# A small binder along the strands of exosporium protein C

We start with a 63-residue minibinder that lays its strands and loops across exosporium protein C, a protein from the Bacillaceae.

Target: MDRIIDYQATQPVSKVGQIRPIPIPHSPRRAVLAKIRITIPQRDANHNHVELIGTVGVRGVTGTSQLLFKIFRDGKEIFRSQEGVESDPTSEVNYIVTIQAIDTNVRGGSHSYQFTVENSTKGTEAAVVGPISFSGLAIASGKDDDNKHDHEKDHEKDHEKDHDRDHEKDHDRDQDRNRRSWFE

Starting design: GYEDLEVIGRRIDIHEEPPYTDKKGNTVYLSYPVPTVILRNIKTGKEYALARAGINIKEIKRR

Here is the predicted structure of the unmutated complex.
Amino acid sequence: MDRIIDYQATQPVSKVGQIRPIPIPHSPRRAVLAKIRITIPQRDANHNHVELIGTVGVRGVTGTSQLLFKIFRDGKEIFRSQEGVESDPTSEVNYIVTIQAIDTNVRGGSHSYQFTVENSTKGTEAAVVGPISFSGLAIASGKDDDNKHDHEKDHEKDHEKDHDRDHEKDHDRDQDRNRRSWFE
Amino acid sequence: GYEDLEVIGRRIDIHEEPPYTDKKGNTVYLSYPVPTVILRNIKTGKEYALARAGINIKEIKRR
């Protein structure tokens, strides 16, 4: 049984053409497409996984761009993929990229996840044209599988004074009234 | 809240955008796969589809 710990989602751009194209910066600069916060309660610390899914529409502008799509947890890169995006000056060639990352054994507390894109190819240009969506689904690791690499001792002391109470500030109440209506 | 929901399945849905006309007069059809999670409320038995490419959730009628 896969018990849900937390679900957070955002869709800053809902379709292709909703926004003016946003130039994708060249590495090492990056565009932050979306952010979410996932909260892991102490009872589920280190016994979970977070399924992260990002979708973004992009278009080649000049040349063939190798785009890097990344996910960060708390500023640390946890996933990357690369897509080649060609340009065609005579038509609107759009690429819709969906990526999925699995982040495992996340510590207790509130975690920021960011979905980003950057262009790793000099002399090329590409742009974000939408849609943009990003979500995280935190799932408990079933019943204890009793992994011998378990570091239970270290985790308990780190979580007693960590900012469990601070995540109340990070639960911005104006963001998604729909979130509460999703669950009865 | 979340504790009343369990994951009971996964599927890939296809999202289709309304067609549009590009600058050269071509009709463009755009679709893409959407990972979808099937949820069940353990108290009510209602099932939901959660599309992982948006923020909306849709109740599934019982079979």

At one end, binder Y2, L5 and V7 meet the target's N-terminal stretch and nearby F183. In the middle, binder R52 reaches target E51 and S135. Farther along, binder L30, Y32 and P35 cover a largely hydrophobic patch of the target's strands.

Every structure and every binding outcome here comes from computer prediction, with nothing measured at the bench. We take one mutation at a time and compare each design with the running best, which begins as the starting design.

## The loop after strand 4, and strand 1

Let's begin with R52L. The binder's arginine lies against target Y7 and I53, forms a salt bridge with E51, and hydrogen bonds to the S135 side chain and the backbones of E51 and S135.

The variant's affinity is estimated to be lower than that of the running best, so R52 stays. The leucine design cannot be placed on the target with confidence. A likely reason is that leucine offers hydrophobic bulk but neither the charge nor the hydrogen-bond donors this polar site uses.

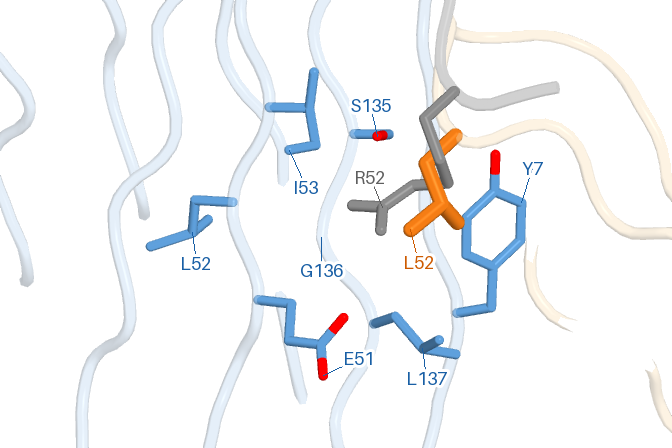
R52L, with the old side chain in gray, the new one in orange, and target residues including Y7, E51, I53 and S135 in blue. Each close-up shows one of several predicted models, with close polar atoms joined by dashes; the text counts only contacts that most of the models share.

Now take R11Y, in the binder's first strand, where the arginine has no steady contact with the target.

Carrying R11Y, the binder is predicted to interact more strongly than the running best, and we carry the mutation forward. The tyrosine makes no steady contact either. Elsewhere, binder D22 and K24 pick up target S91, while binder V37 leaves target L137. Tyrosine suits strands and might steady the fold, but its contacts don't explain the gain.

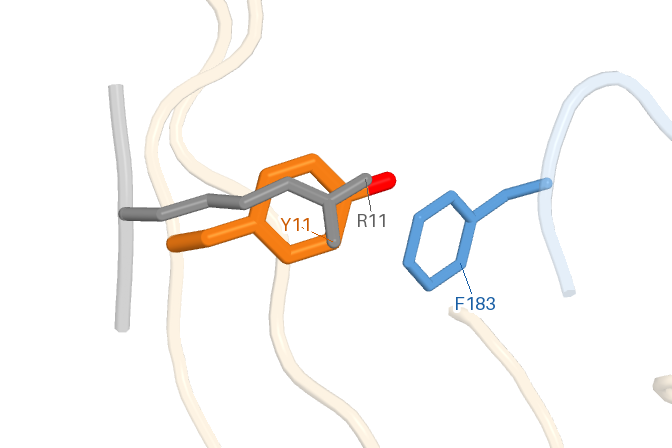
R11Y, shown with target F183.

With I55D we return to the loop after strand 4. In the running best, this isoleucine only grazes target A9 and Q11.

In this variant the modelled interaction is strengthened, so I55D joins R11Y. The aspartate just brushes target Y7 and A9, but the binder shifts: its E17 now meets target K15 and hydrogen bonds to the V16 backbone, and its V37 regains target L137. Perhaps a polar residue suits this lightly engaged loop position and lets the rest settle better.

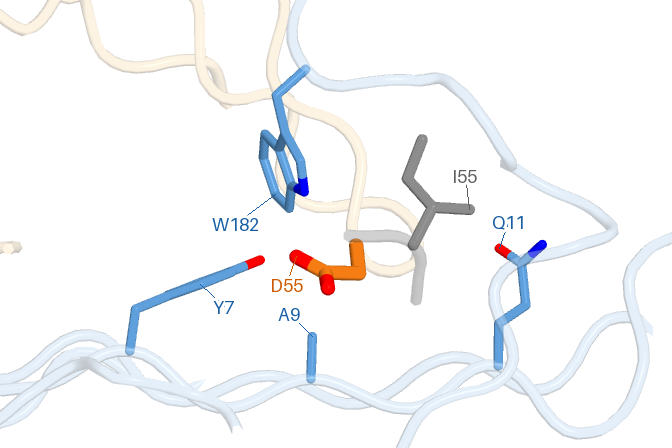
I55D, shown with target Y7, A9, Q11 and W182.

## The N-terminal loop and strands 2 to 4

Consider Y2L, in the binder's N-terminal loop. The tyrosine currently rests against target I4 and Y7.

The estimated affinity is close to that of the running best, and we keep the tyrosine. Leucine lies against target I4 and D6. Binder L50 takes over from V37 at target L137, and the backbone of binder A53 bonds to target Q11. A sizeable hydrophobic side chain seems able to stand in for the ring.

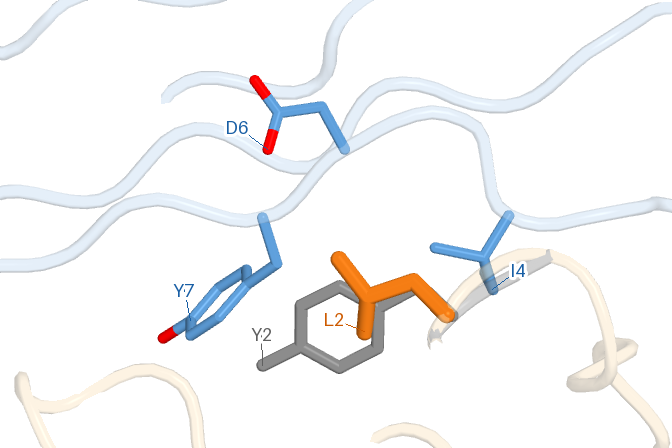
Y2L with target I4, D6 and Y7, the old binder laid onto the new pose.

Over on strand 3 comes Y32D. The binder's ring covers target T55, I96 and P131.

With Y32D, the binder is expected to interact far more weakly than the running best, and the mutation is dropped. No reliable binding arrangement emerges. Aspartate is too short to cover that patch, and putting a charge against it probably costs a good deal of lost hydration.

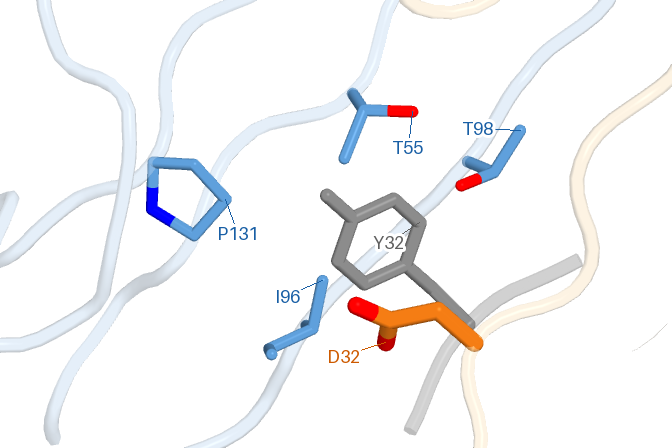
Y32D with target T55, I96, T98 and P131, the variant laid onto the earlier design's pose.

On strand 2 we have D22N, replacing a binder aspartate that hydrogen bonds to target S91.

The predicted interaction is preserved, and D22 stays. In a shifted pose, asparagine touches target S91 and bonds to its backbone. The backbones of binder K23 and A53 gain bonds to target T90 and Q11 respectively, while binder V37 loses target L137. This suggests that a small polar group serves here, charged or not.

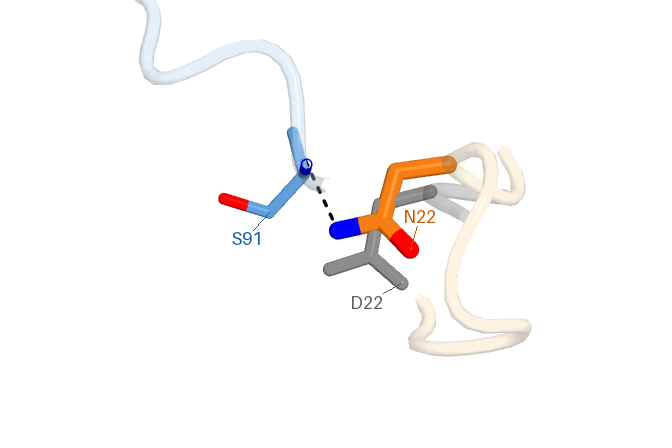
D22N with target S91, the old binder laid onto the new pose.

Back on strand 3, L39I changes a binder leucine that leans on target I4.

Affinity is estimated to be about level with the running best, which we retain. Isoleucine touches the same target residue, so this hydrophobic contact appears indifferent to where the side chain branches.

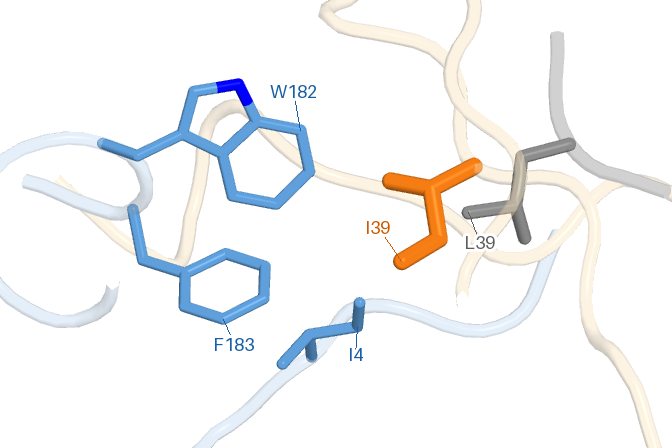
L39I, shown with target I4, W182 and F183.

L50I makes the same swap on strand 4, where the binder's leucine sits against target Y7.

Carrying L50I, the binder forms a stronger predicted interaction, and the running best becomes R11Y+I55D+L50I. Isoleucine keeps the contact with target Y7 as the pose shifts. Binder I57 and the D55 backbone now engage that tyrosine too, and the binder's A53 backbone bonds to target Q11. Isoleucine branches close to the backbone and favors strands, which may help position the loop that follows.

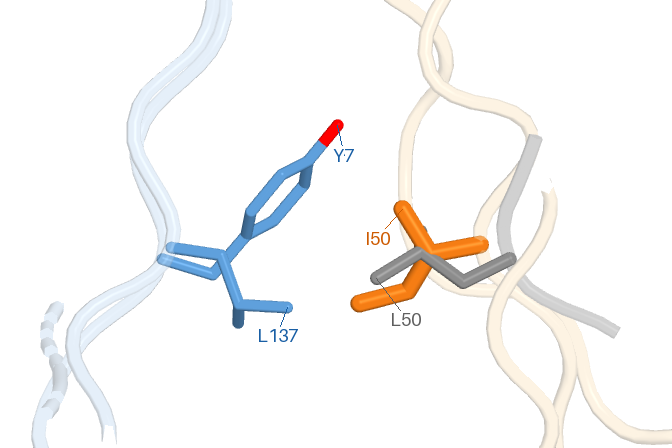
L50I, shown with target Y7 and L137.

## Around strand 1 and the central loop

I12Y alters a residue in the binder's first strand that has no lasting contact with the target.

The computed interaction is greatly weakened, and I12 stays. The variant finds no dependable position on the target. Contacts don't account for this, though the larger ring might disturb the binder's own fold.

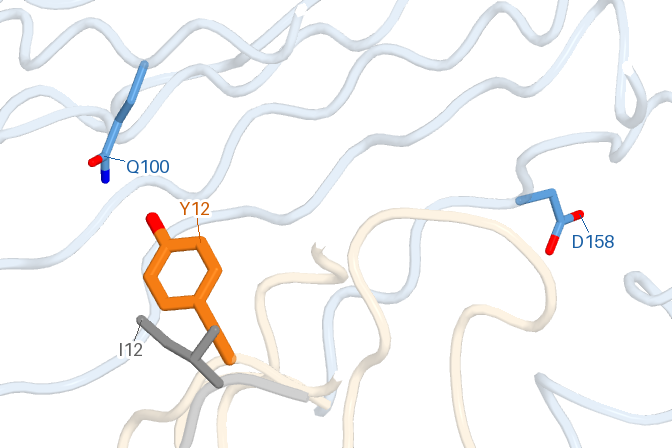
I12Y, shown with target Q100 and D158.

E3R reverses a charge in the binder's N-terminal loop. The glutamate makes only glancing contact with target R3, I4 and R43.

Affinity is estimated to be far below that of the running best, so we leave E3 alone. The variant's placement is uncertain. With target arginines nearby, a plausible explanation is that a mild attraction has turned into repulsion.

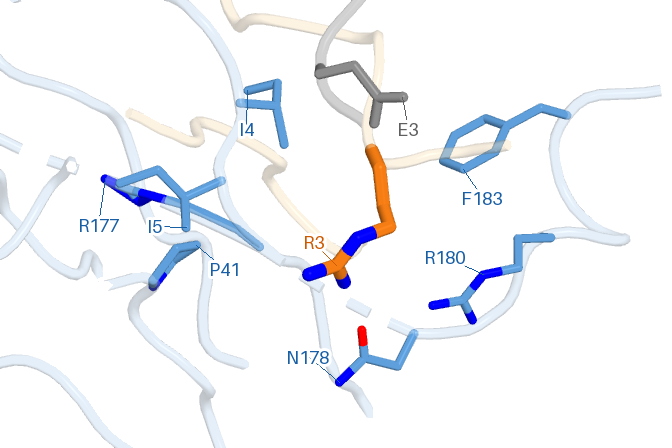
E3R with target residues including I4, I5, R177 and R180, the variant laid onto the earlier design's pose.

Next door is Y2D. In the present running best, the binder's tyrosine nestles against target I4, I5, D6, Y7 and F183, and hydrogen bonds to the Y7 backbone.

With aspartate here, the binder is predicted to interact much more weakly, and Y2 stays. No convincing complex forms in the prediction. Since leucine was tolerated earlier, the likely problem is losing hydrophobic bulk while placing a negative charge near target D6.

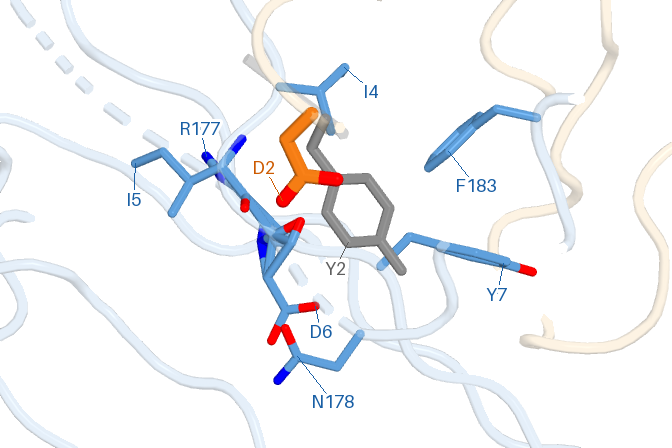
Y2D with target residues including I4, I5, D6, Y7 and F183, the variant laid onto the earlier design's pose.

R52H revisits the binder's central arginine, which still touches target Y7 and I53 and holds its polar links to E51 and S135.

The modelled interaction is sharply weakened, and we keep arginine. Histidine still touches target I53 and bonds to S135, but the salt bridge, the backbone bonds and the Y7 contact are gone. As the binder shifts, its I50 gains target L137 and its K23 loses target T90. Like leucine, histidine probably lacks the reach and steady positive charge to engage target E51.

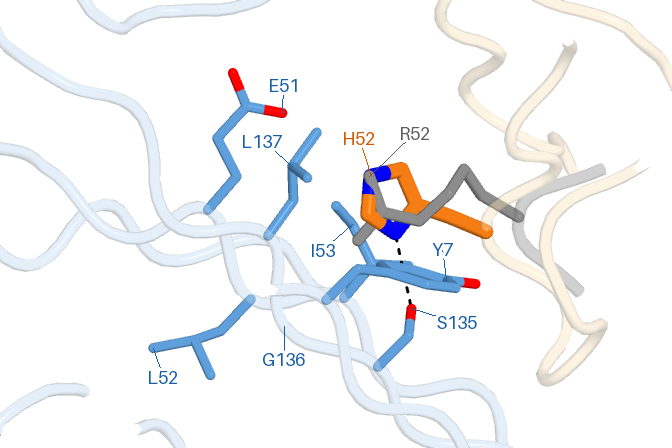
R52H, shown with target residues including Y7, E51, I53 and S135.

In strand 1, L5H replaces a binder leucine that rests on target I4 and pairs with it backbone to backbone.

The estimated affinity falls far below that of the running best, and L5 stays. Where the variant would sit is unclear. A polar ring may be a poor fit beside target I4, and could unsettle the backbone pairing.

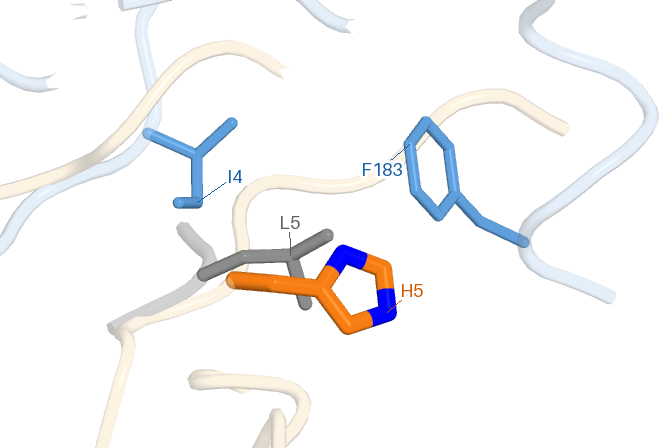
L5H with target I4 and F183, the variant laid onto the earlier design's pose.

One residue back is D4T. This binder aspartate keeps no consistent contact with the target.

Carrying D4T, the binder is expected to interact far more weakly, so the mutation is set aside. Its position on the target is unresolved, and no lost contact explains why. The aspartate may help shape the loop leading into strand 1.

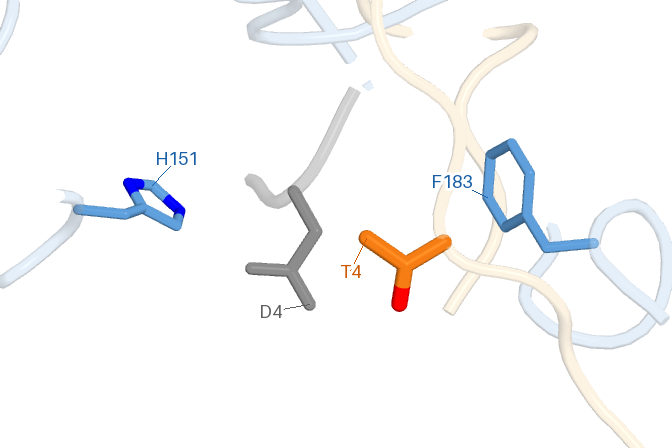
D4T with target H151 and F183, the variant laid onto the earlier design's pose.

L5I returns to the binder leucine whose side chain and backbone both engage target I4.

The predicted interaction is greatly weakened, and leucine stays. Isoleucine keeps those contacts, and both it and binder L39 now touch target F183. But the pose shifts, and the backbones of binder A53 and D55 lose their bonds to target Q11 and Y7. Taken with L5H, this suggests that leucine's particular shape matters, beyond being hydrophobic.

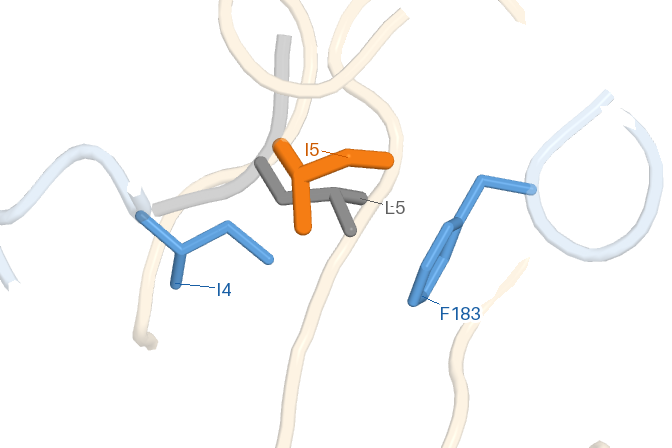
L5I, shown with target I4 and F183.

A53L enlarges a residue in the binder's central loop, whose backbone hydrogen bonds to target Q11.

Affinity is estimated to be lower than that of the running best, and we keep alanine. The backbone bond survives, but the binder shifts and its R52 comes away from target Y7. The added bulk may nudge that neighboring arginine out of place.

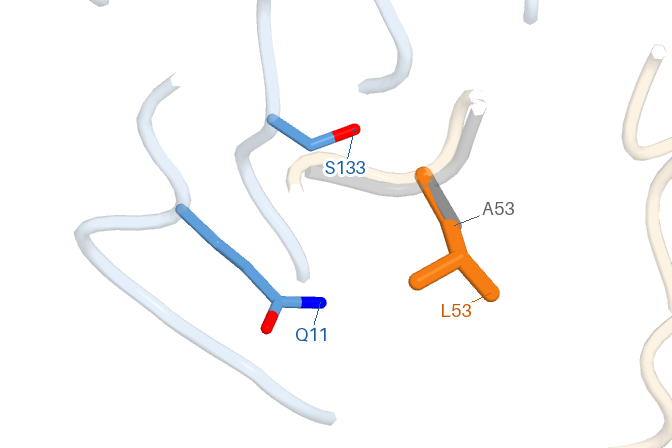
A53L, shown with target Q11 and S133.

## What the target wants

The best design overall is R11Y+I55D+L50I. It is predicted to bind far better than the starting design, with a confidently modelled interface.

Final design: GYEDLEVIGRYIDIHEEPPYTDKKGNTVYLSYPVPTVILRNIKTGKEYAIARAGDNIKEIKRR

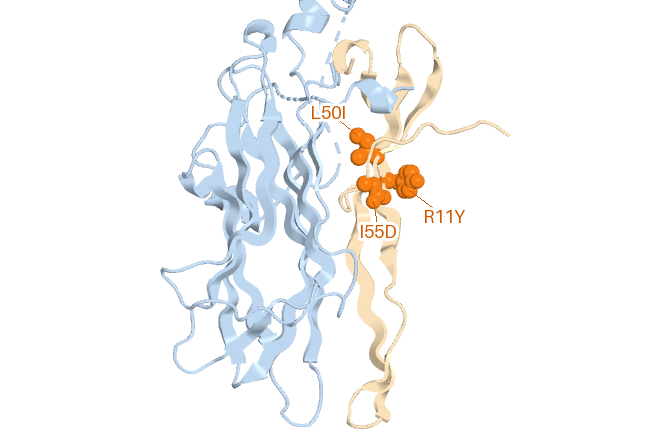
The final complex, with the target in pale blue, the binder in pale orange, and side chains that differ from the start as orange spheres.

The predictions favor arginine at binder position 52, reaching target E51 and S135, with a small alanine beside it. They favor tyrosine over aspartate at binder position 32, covering target T55, I96 and P131. Against the target's N-terminal stretch, they favor a large hydrophobic side chain at binder position 2 and leucine at 5.

Near target Y7, the binder is predicted to do better with isoleucine at 50 and aspartate at 55. Tyrosine at binder position 11 also helps, apparently indirectly. There is some freedom at binder position 22, which takes aspartate or asparagine, and at 39, which takes leucine or isoleucine.

What the predictions discourage is negative charge on the hydrophobic contacts, positive charge at binder position 3, and extra bulk at 53. They also favor leaving binder D4 and I12 in place, even though neither steadily touches the target.